# A minibinder against a TrbG/VirB9 family protein

A phenylalanine sits on one strand of the target, a TrbG/VirB9 family P-type conjugative transfer protein, in a site that it shares with a leucine, a proline and several polar loops. The binder is a 63-residue miniprotein with three helices. Every structure and binding effect described here, however plausible, is a computed prediction and not a measurement.

Target sequence: LIIGYRIGARGRHAPAWTPERVFDDGSKTYIQFAPDLGTTEAPPLFVIGENKQAELVNYRVQGRYYVIDRLISVAELRLGSKKQEVVRIERQRDGRS

Starting binder: GPDYASMSPAELWRQYREALKNPAKRREFIREIKKLIESPPPGLPPEVAAALKYLYEEAEEAQ

Co-folded model of the target and the binder:
Amino acid sequence: LIIGYRIGARGRHAPAWTPERVFDDGSKTYIQFAPDLGTTEAPPLFVIGENKQAELVNYRVQGRYYVIDRLISVAELRLGSKKQEVVRIERQRDGRS
Amino acid sequence: GPDYASMSPAELWRQYREALKNPAKRREFIREIKKLIESPPPGLPPEVAAALKYLYEEAEEAQ
């Protein structure tokens, strides 16, 4: 089974900073943003647990990538306060692994 | 007090969660990270800057 990621904006329109893709190498997760497109501030990354609680997690900003030293099942990128923009990231396991 | 500017995002999250348990700690947390947001030290990692801003707004709203 090839592991893929679903990337979905919350709300009507995808934010300009929506990641282009998400992938992993079995150990680390990489979130790839468009080069220099509309992202002046890095959105914090949250992992969503089984109890639906969010936790801010460690990641490093490396150019147009966030690098996380673990695999992620469900995560959200959240930016802003009043009309918060949220992008949800879900690792696809299509039932076979 | 704690040196928030040297903490990782996950470390800041733990500090935020601890601060929410006590109103005096919450007020102190807000006060200290506001200083960093207004006058960030040189070399502050972008992921830390983003966490500080997010947590400041969240802590303010938590009352």

In the starting model, the binder meets the site mainly through helices 1 and 3. Each variant is built on the current lead, meaning the best design so far, and is compared with it.

## Helix 1 and the supporting helix 2

In silico, A10->N/W13->K should sharply lower affinity for the target. In the starting design, the backbone of binder A10 hydrogen-bonds to target N58, while W13 lies against target F46, E55 and L56. The variant has no reliable bound model and is dropped. Lysine is probably a poor substitute for a broad ring over F46 and L56, although the effect of N10 cannot be separated out.

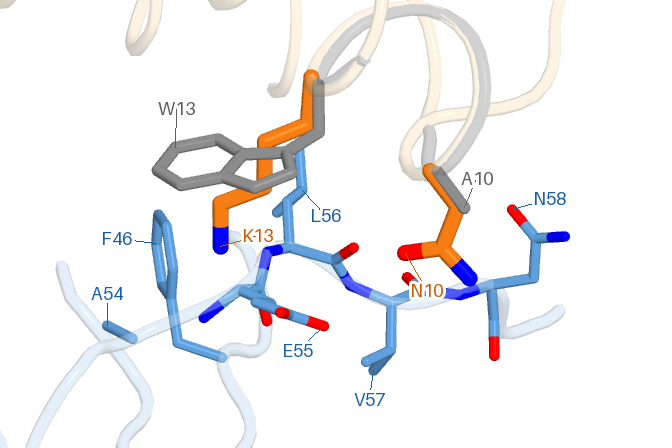
A10->N/W13->K is laid onto the earlier design's pose, with old side chains in gray, new ones in orange and target F46, A54, E55, L56, V57 and N58 in blue. Each close-up shows one of several predicted models, with close polar atoms joined by dashes; the description keeps to bonds found in a majority of the models.

I33->L leaves the design a stronger predicted binder, and this variant becomes the current lead. Position 33 is on helix 2, where neither side chain keeps up any contact with the target, so the interface does not explain the gain. Leucine generally suits a helix better than the beta-branched isoleucine and may steady the binder's own fold.

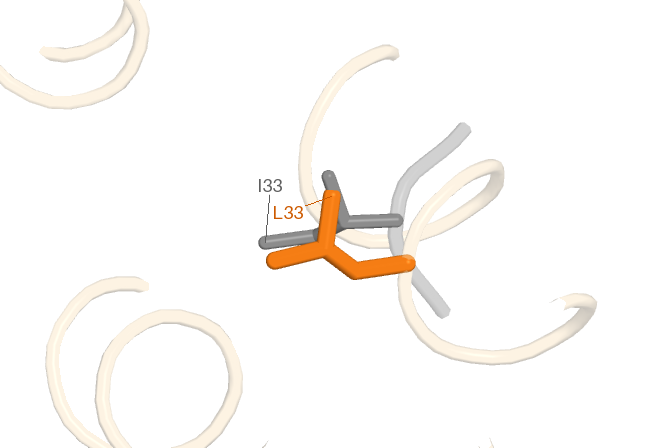
I33->L is shown with no target residue close enough to be drawn.

## Helix 3 and the target loops

With A10->H/Y54->K, the binder is predicted to bind the target far less tightly. In the current lead, Y54 on helix 3 rests against target P44, F46 and R78 and hydrogen-bonds to target Q84, while A10 makes its backbone bond to target N58. The variant cannot be placed on the target with confidence. Losing an aromatic ring over P44 and F46 is a likely cause, but the bulkier histidine at position 10 could also contribute.

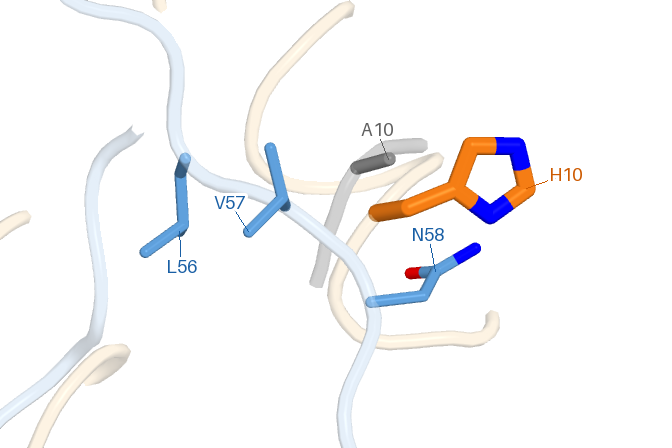
A10->H is laid onto the earlier design's pose beside target L56, V57 and N58.

In silico, E47->R should greatly lower affinity. Binder E47, near the start of helix 3, lies along target Y59 and R60 and hydrogen-bonds to the backbone of target V61. With arginine, no dependable binding mode emerges. Its side chain cannot accept a hydrogen bond as glutamate does, and it would bring a positive charge close to target R60.

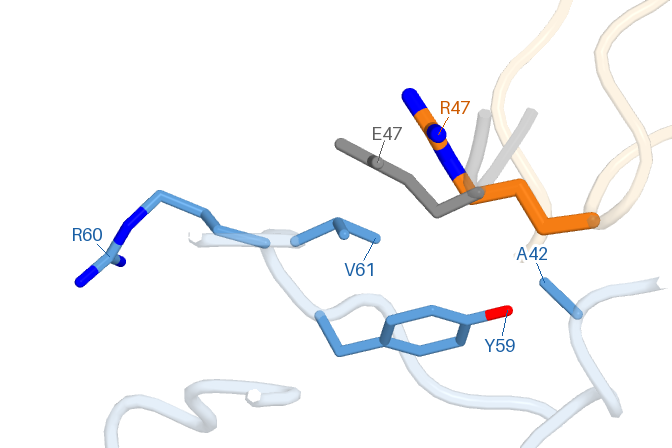
E47->R is shown with target A42, Y59, R60 and V61.

E47->L leaves the design a much weaker predicted binder, again without a settled position on the target. Leucine carries no charge, so repulsion from target R60 cannot account for both results. The more likely common factor is loss of the polar tip that bonds to the target backbone.

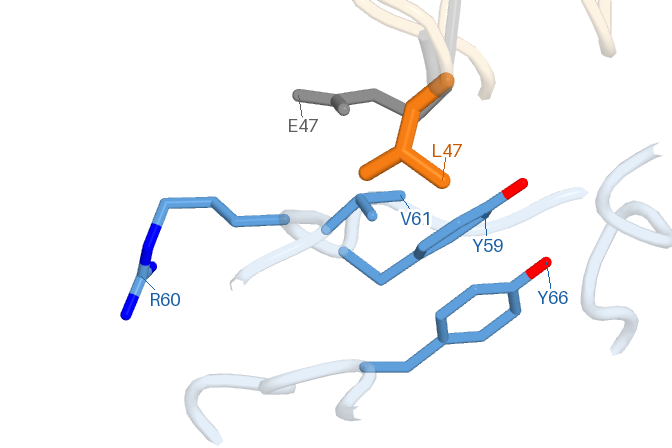
E47->L is laid onto the earlier design's pose beside target Y59, R60, V61 and Y66.

With K53->E/E58->D, the modelled binder appears to bind far less tightly, and its placement becomes uncertain. In the current lead, K53 lies against target E41 and forms a salt bridge with it, whereas E58 only grazes target S81 and Q84. Reversing the charge at position 53 would put two carboxylates face to face. That is the likelier explanation, though neither replacement is tested alone.

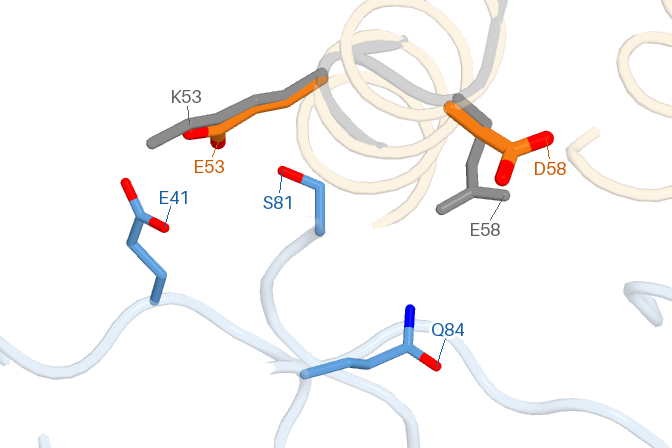
K53->E/E58->D is laid onto the earlier design's pose beside target E41, S81 and Q84.

## Helix 1 over target F46 and L56

In silico, W13->R should lower affinity by a wide margin. The tryptophan that covers target F46, E55 and L56 is gone, and no convincing complex is found. Arginine could in principle pair with E55, but this largely hydrophobic patch seems to need a flat ring. Here a replacement at binder position 13 is enough by itself to produce a large predicted loss.

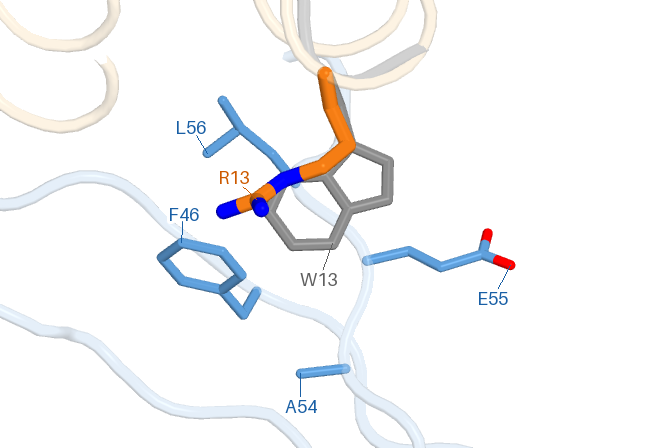
W13->R is laid onto the earlier design's pose beside target F46, A54, E55 and L56.

P9->V/W13->H leaves the design a weaker predicted binder. Like the proline before it, binder V9 touches target L56, and it adds a backbone hydrogen bond to target N58. Binder H13 keeps contact with target E55 and L56 and bonds to the L56 backbone, but it no longer reaches F46. Elsewhere, binder R17 gains a salt bridge with target E55, binder L55 meets target L56, and binder Y54 loses its bond to target Q84. The added contacts apparently do not make up for the losses, of which the cover over F46 may matter most. The current lead still carries only I33->L.

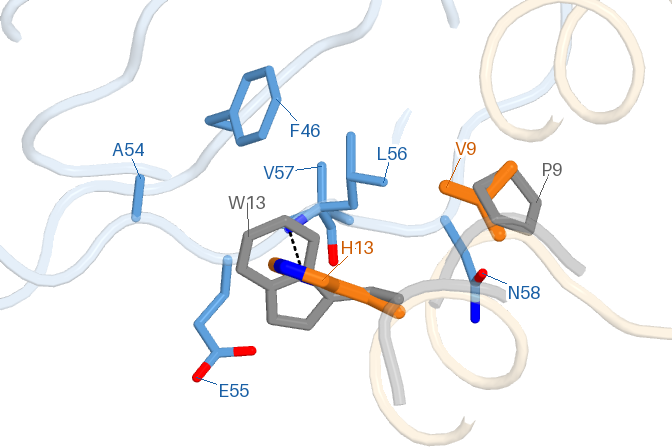
P9->V/W13->H is shown with target F46, A54, E55, L56, V57 and N58.

## The start of helix 3 and target Y59

With E47->K, the binder is expected to bind the target far less tightly. Glutamate's contacts with target Y59, R60 and the V61 backbone give way to a model with no well-defined interface. Lysine, like arginine, is long and polar, but it is positively charged and offers no side-chain hydrogen-bond acceptor.

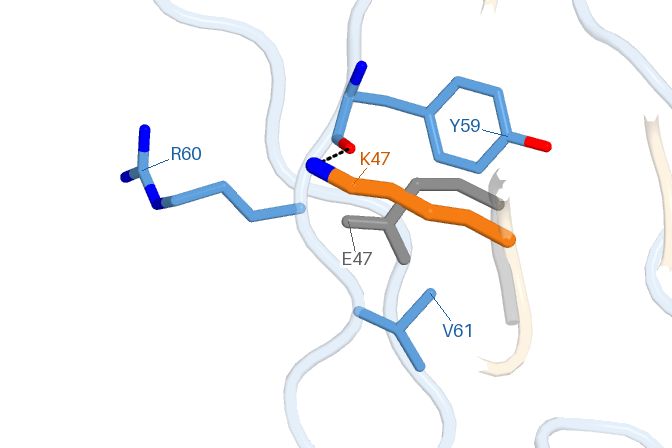
E47->K is shown with target Y59, R60 and V61.

In silico, E47->Q should raise affinity for the target, and it joins I33->L in the current lead. Binder Q47 still lies against target Y59 and now hydrogen-bonds to that residue's backbone instead of the backbone of V61. The contact with target R60 disappears, and binder L55 comes to rest on target L56 as binder P9 leaves it. A negative charge is evidently unnecessary at position 47. What glutamate and glutamine share, and arginine, lysine and leucine lack, is an oxygen-bearing tip at a length that seems to suit the target backbone.

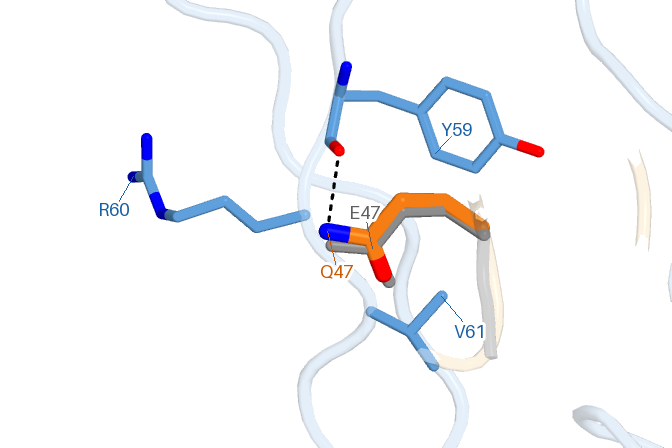
E47->Q is shown with target Y59, R60 and V61.

Q47->L/L55->M leaves the design a far weaker predicted binder, with no trustworthy bound arrangement. Leucine cannot make the side-chain bond from Q47 to the backbone of target Y59, and methionine changes the residue that rests on target L56. Since leucine at position 47 also does badly alone, it is the main suspect, and the effect of M55 remains unknown.

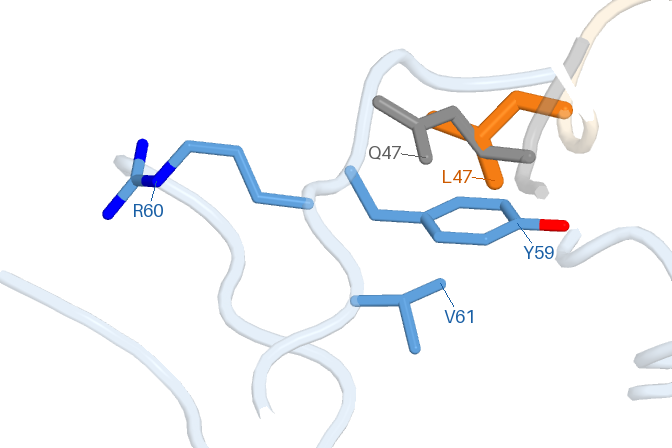
Q47->L is shown with target Y59, R60 and V61.

## The middle of helix 3 and target P44

With A50->V/E61->R, the modelled binder appears to bind less tightly. Binder A50 only brushes target A42, P44 and Y59, whereas valine presses against A42 and P44. Near the end of the helix, binder E61 lies against target K82, and arginine shifts that contact to S81. Valine may crowd a close approach, or arginine may sit poorly near the positive K82, but the contacts do not settle the question. Neither replacement is kept.

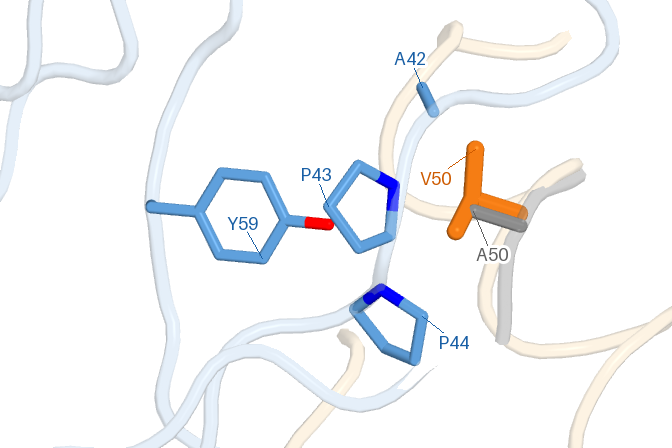
A50->V is shown with target A42, P43, P44 and Y59.

In silico, Y54->D/L55->K should lower affinity drastically. In the current lead, Y54 covers target P44, F46 and R78 and bonds to Q84, while L55 rests on target L56. The variant yields no credible complex. Both replacements put charges against hydrophobic surface, where they would probably have to shed water with little in return.

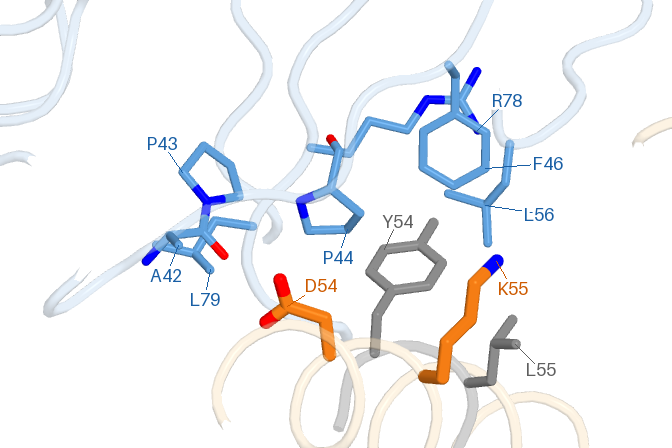
Y54->D/L55->K is laid onto the earlier design's pose beside target A42, P43, P44, F46, L56, R78 and L79.

Y54->W/E58->H leaves the design a stronger predicted binder, and both replacements enter the current lead. Binder W54 keeps the partners of the tyrosine, lying against target P44, F46 and R78 and hydrogen-bonding to Q84. Where binder E58 only skims target S81 and Q84, H58 sits against S81 and hydrogen-bonds to Q84 and the backbone of G80. The new contacts belong to the histidine, but the larger ring at position 54 may also fill its patch better, so the gain is credited to the pair.

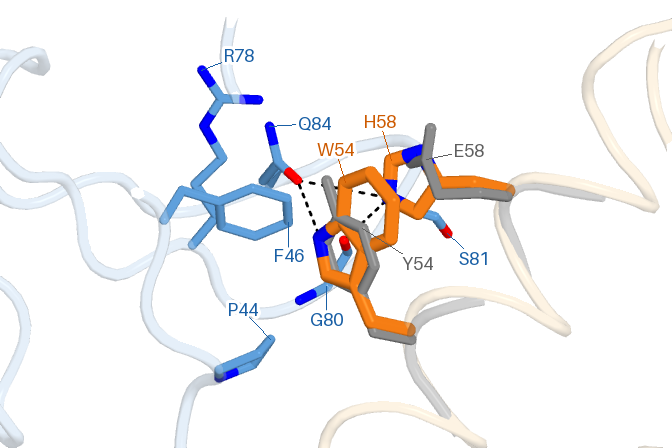
Y54->W/E58->H is shown with target P44, F46, R78, G80, S81 and Q84.

## Around target S81 and N58

With E61->D, the binder is predicted to bind about as tightly as before. In the current lead, E61 hydrogen-bonds to target S81 and lies against K82, and the shorter aspartate hardly reaches either. These contacts seem to add little, perhaps because water competes for them. The current lead keeps its glutamate.

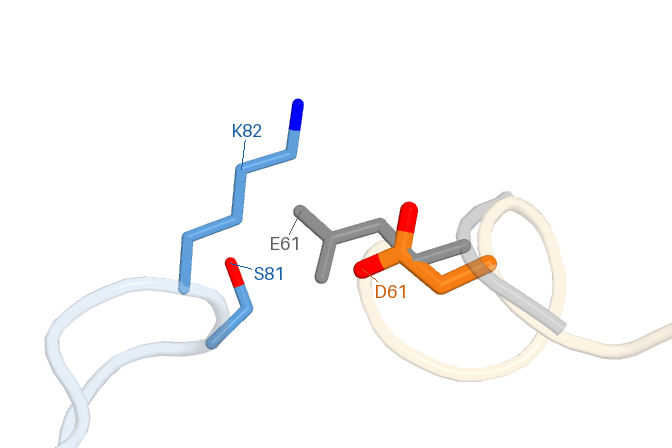
E61->D is shown with target S81 and K82.

In silico, E61->V should not appreciably alter affinity, and it is not carried forward. Valine at binder position 61 makes no lasting contact with the target. Giving up both the charge and the contacts with target S81 and K82 at so little cost supports the view that this position bears little of the load.

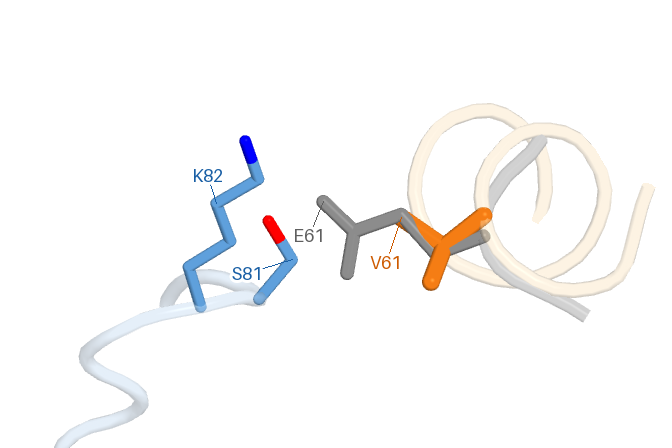
E61->V is shown with target S81 and K82.

S8->T/L55->A leaves the design a weaker predicted binder. In the loop before helix 1, T8 keeps the serine's hydrogen bond to target N58 and also rests against that residue. Binder A55 loses the leucine's contact with target L56, and neighbouring W54 comes away from target R78. The smaller side chain at position 55 is the more plausible cause, although no variant isolates it.

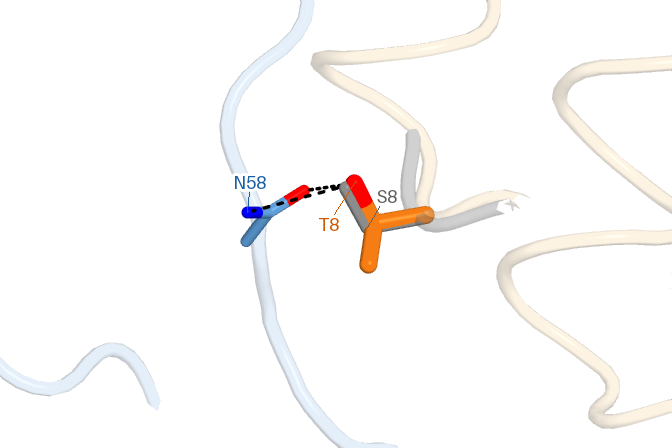
S8->T is shown with target N58.

With E57->K, the modelled binder appears to bind about as tightly, and the current lead stands. Binder E57 makes only glancing contact with target G80 and S81, whereas lysine lies against S81 and forms a salt bridge with target E41. The added contacts do not explain the flat outcome. Target E41 already has a partner in binder K53, so a second lysine may have little to offer.

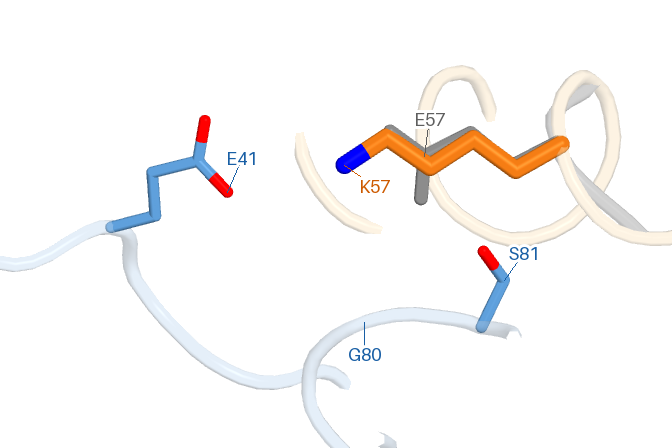
E57->K is shown with target E41, G80 and S81.

## The whole interface

The best design overall carries I33->L/E47->Q/Y54->W/E58->H. It is predicted to bind far better than the starting design, and its interface is modelled with confidence.

Final binder: GPDYASMSPAELWRQYREALKNPAKRREFIRELKKLIESPPPGLPPQVAAALKWLYEHAEEAQ

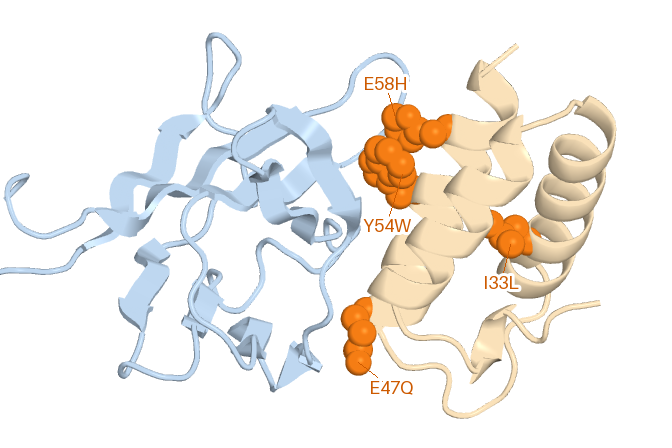
The final complex is shown with the target in pale blue, the binder in pale orange and the side chains that differ from the start as orange spheres.

The predictions favor a hydrophobic centre built from two large aromatic residues on the binder: W13 over target F46, A54, E55 and L56, and W54 over target P44, F46 and R78. Tyrosine also serves at position 54, and leucine at 55 appears to extend the patch onto target L56. Away from the interface, leucine is preferred to isoleucine at binder position 33.

Around that centre, they favor polar side chains matched to the target's loops. Binder position 47 does best with glutamine, which bonds to the backbone of target Y59. Lysine at 53 pairs with target E41, and histidine at 58, favored together with W54, engages target G80, S81 and Q84. Binder S8 and the backbone of A10 hold target N58, while binder P46 and A50 rest on target V61 and P44 respectively. Binder positions 57 and 61 tolerate the single replacements tried there.

The predictions argue most directly against arginine at binder position 13 and against leucine or a positive charge at 47. Paired replacements also suggest avoiding other non-tryptophan residues at 13, charges at 54 and 55, an acidic residue at 53 and a very small side chain at 55.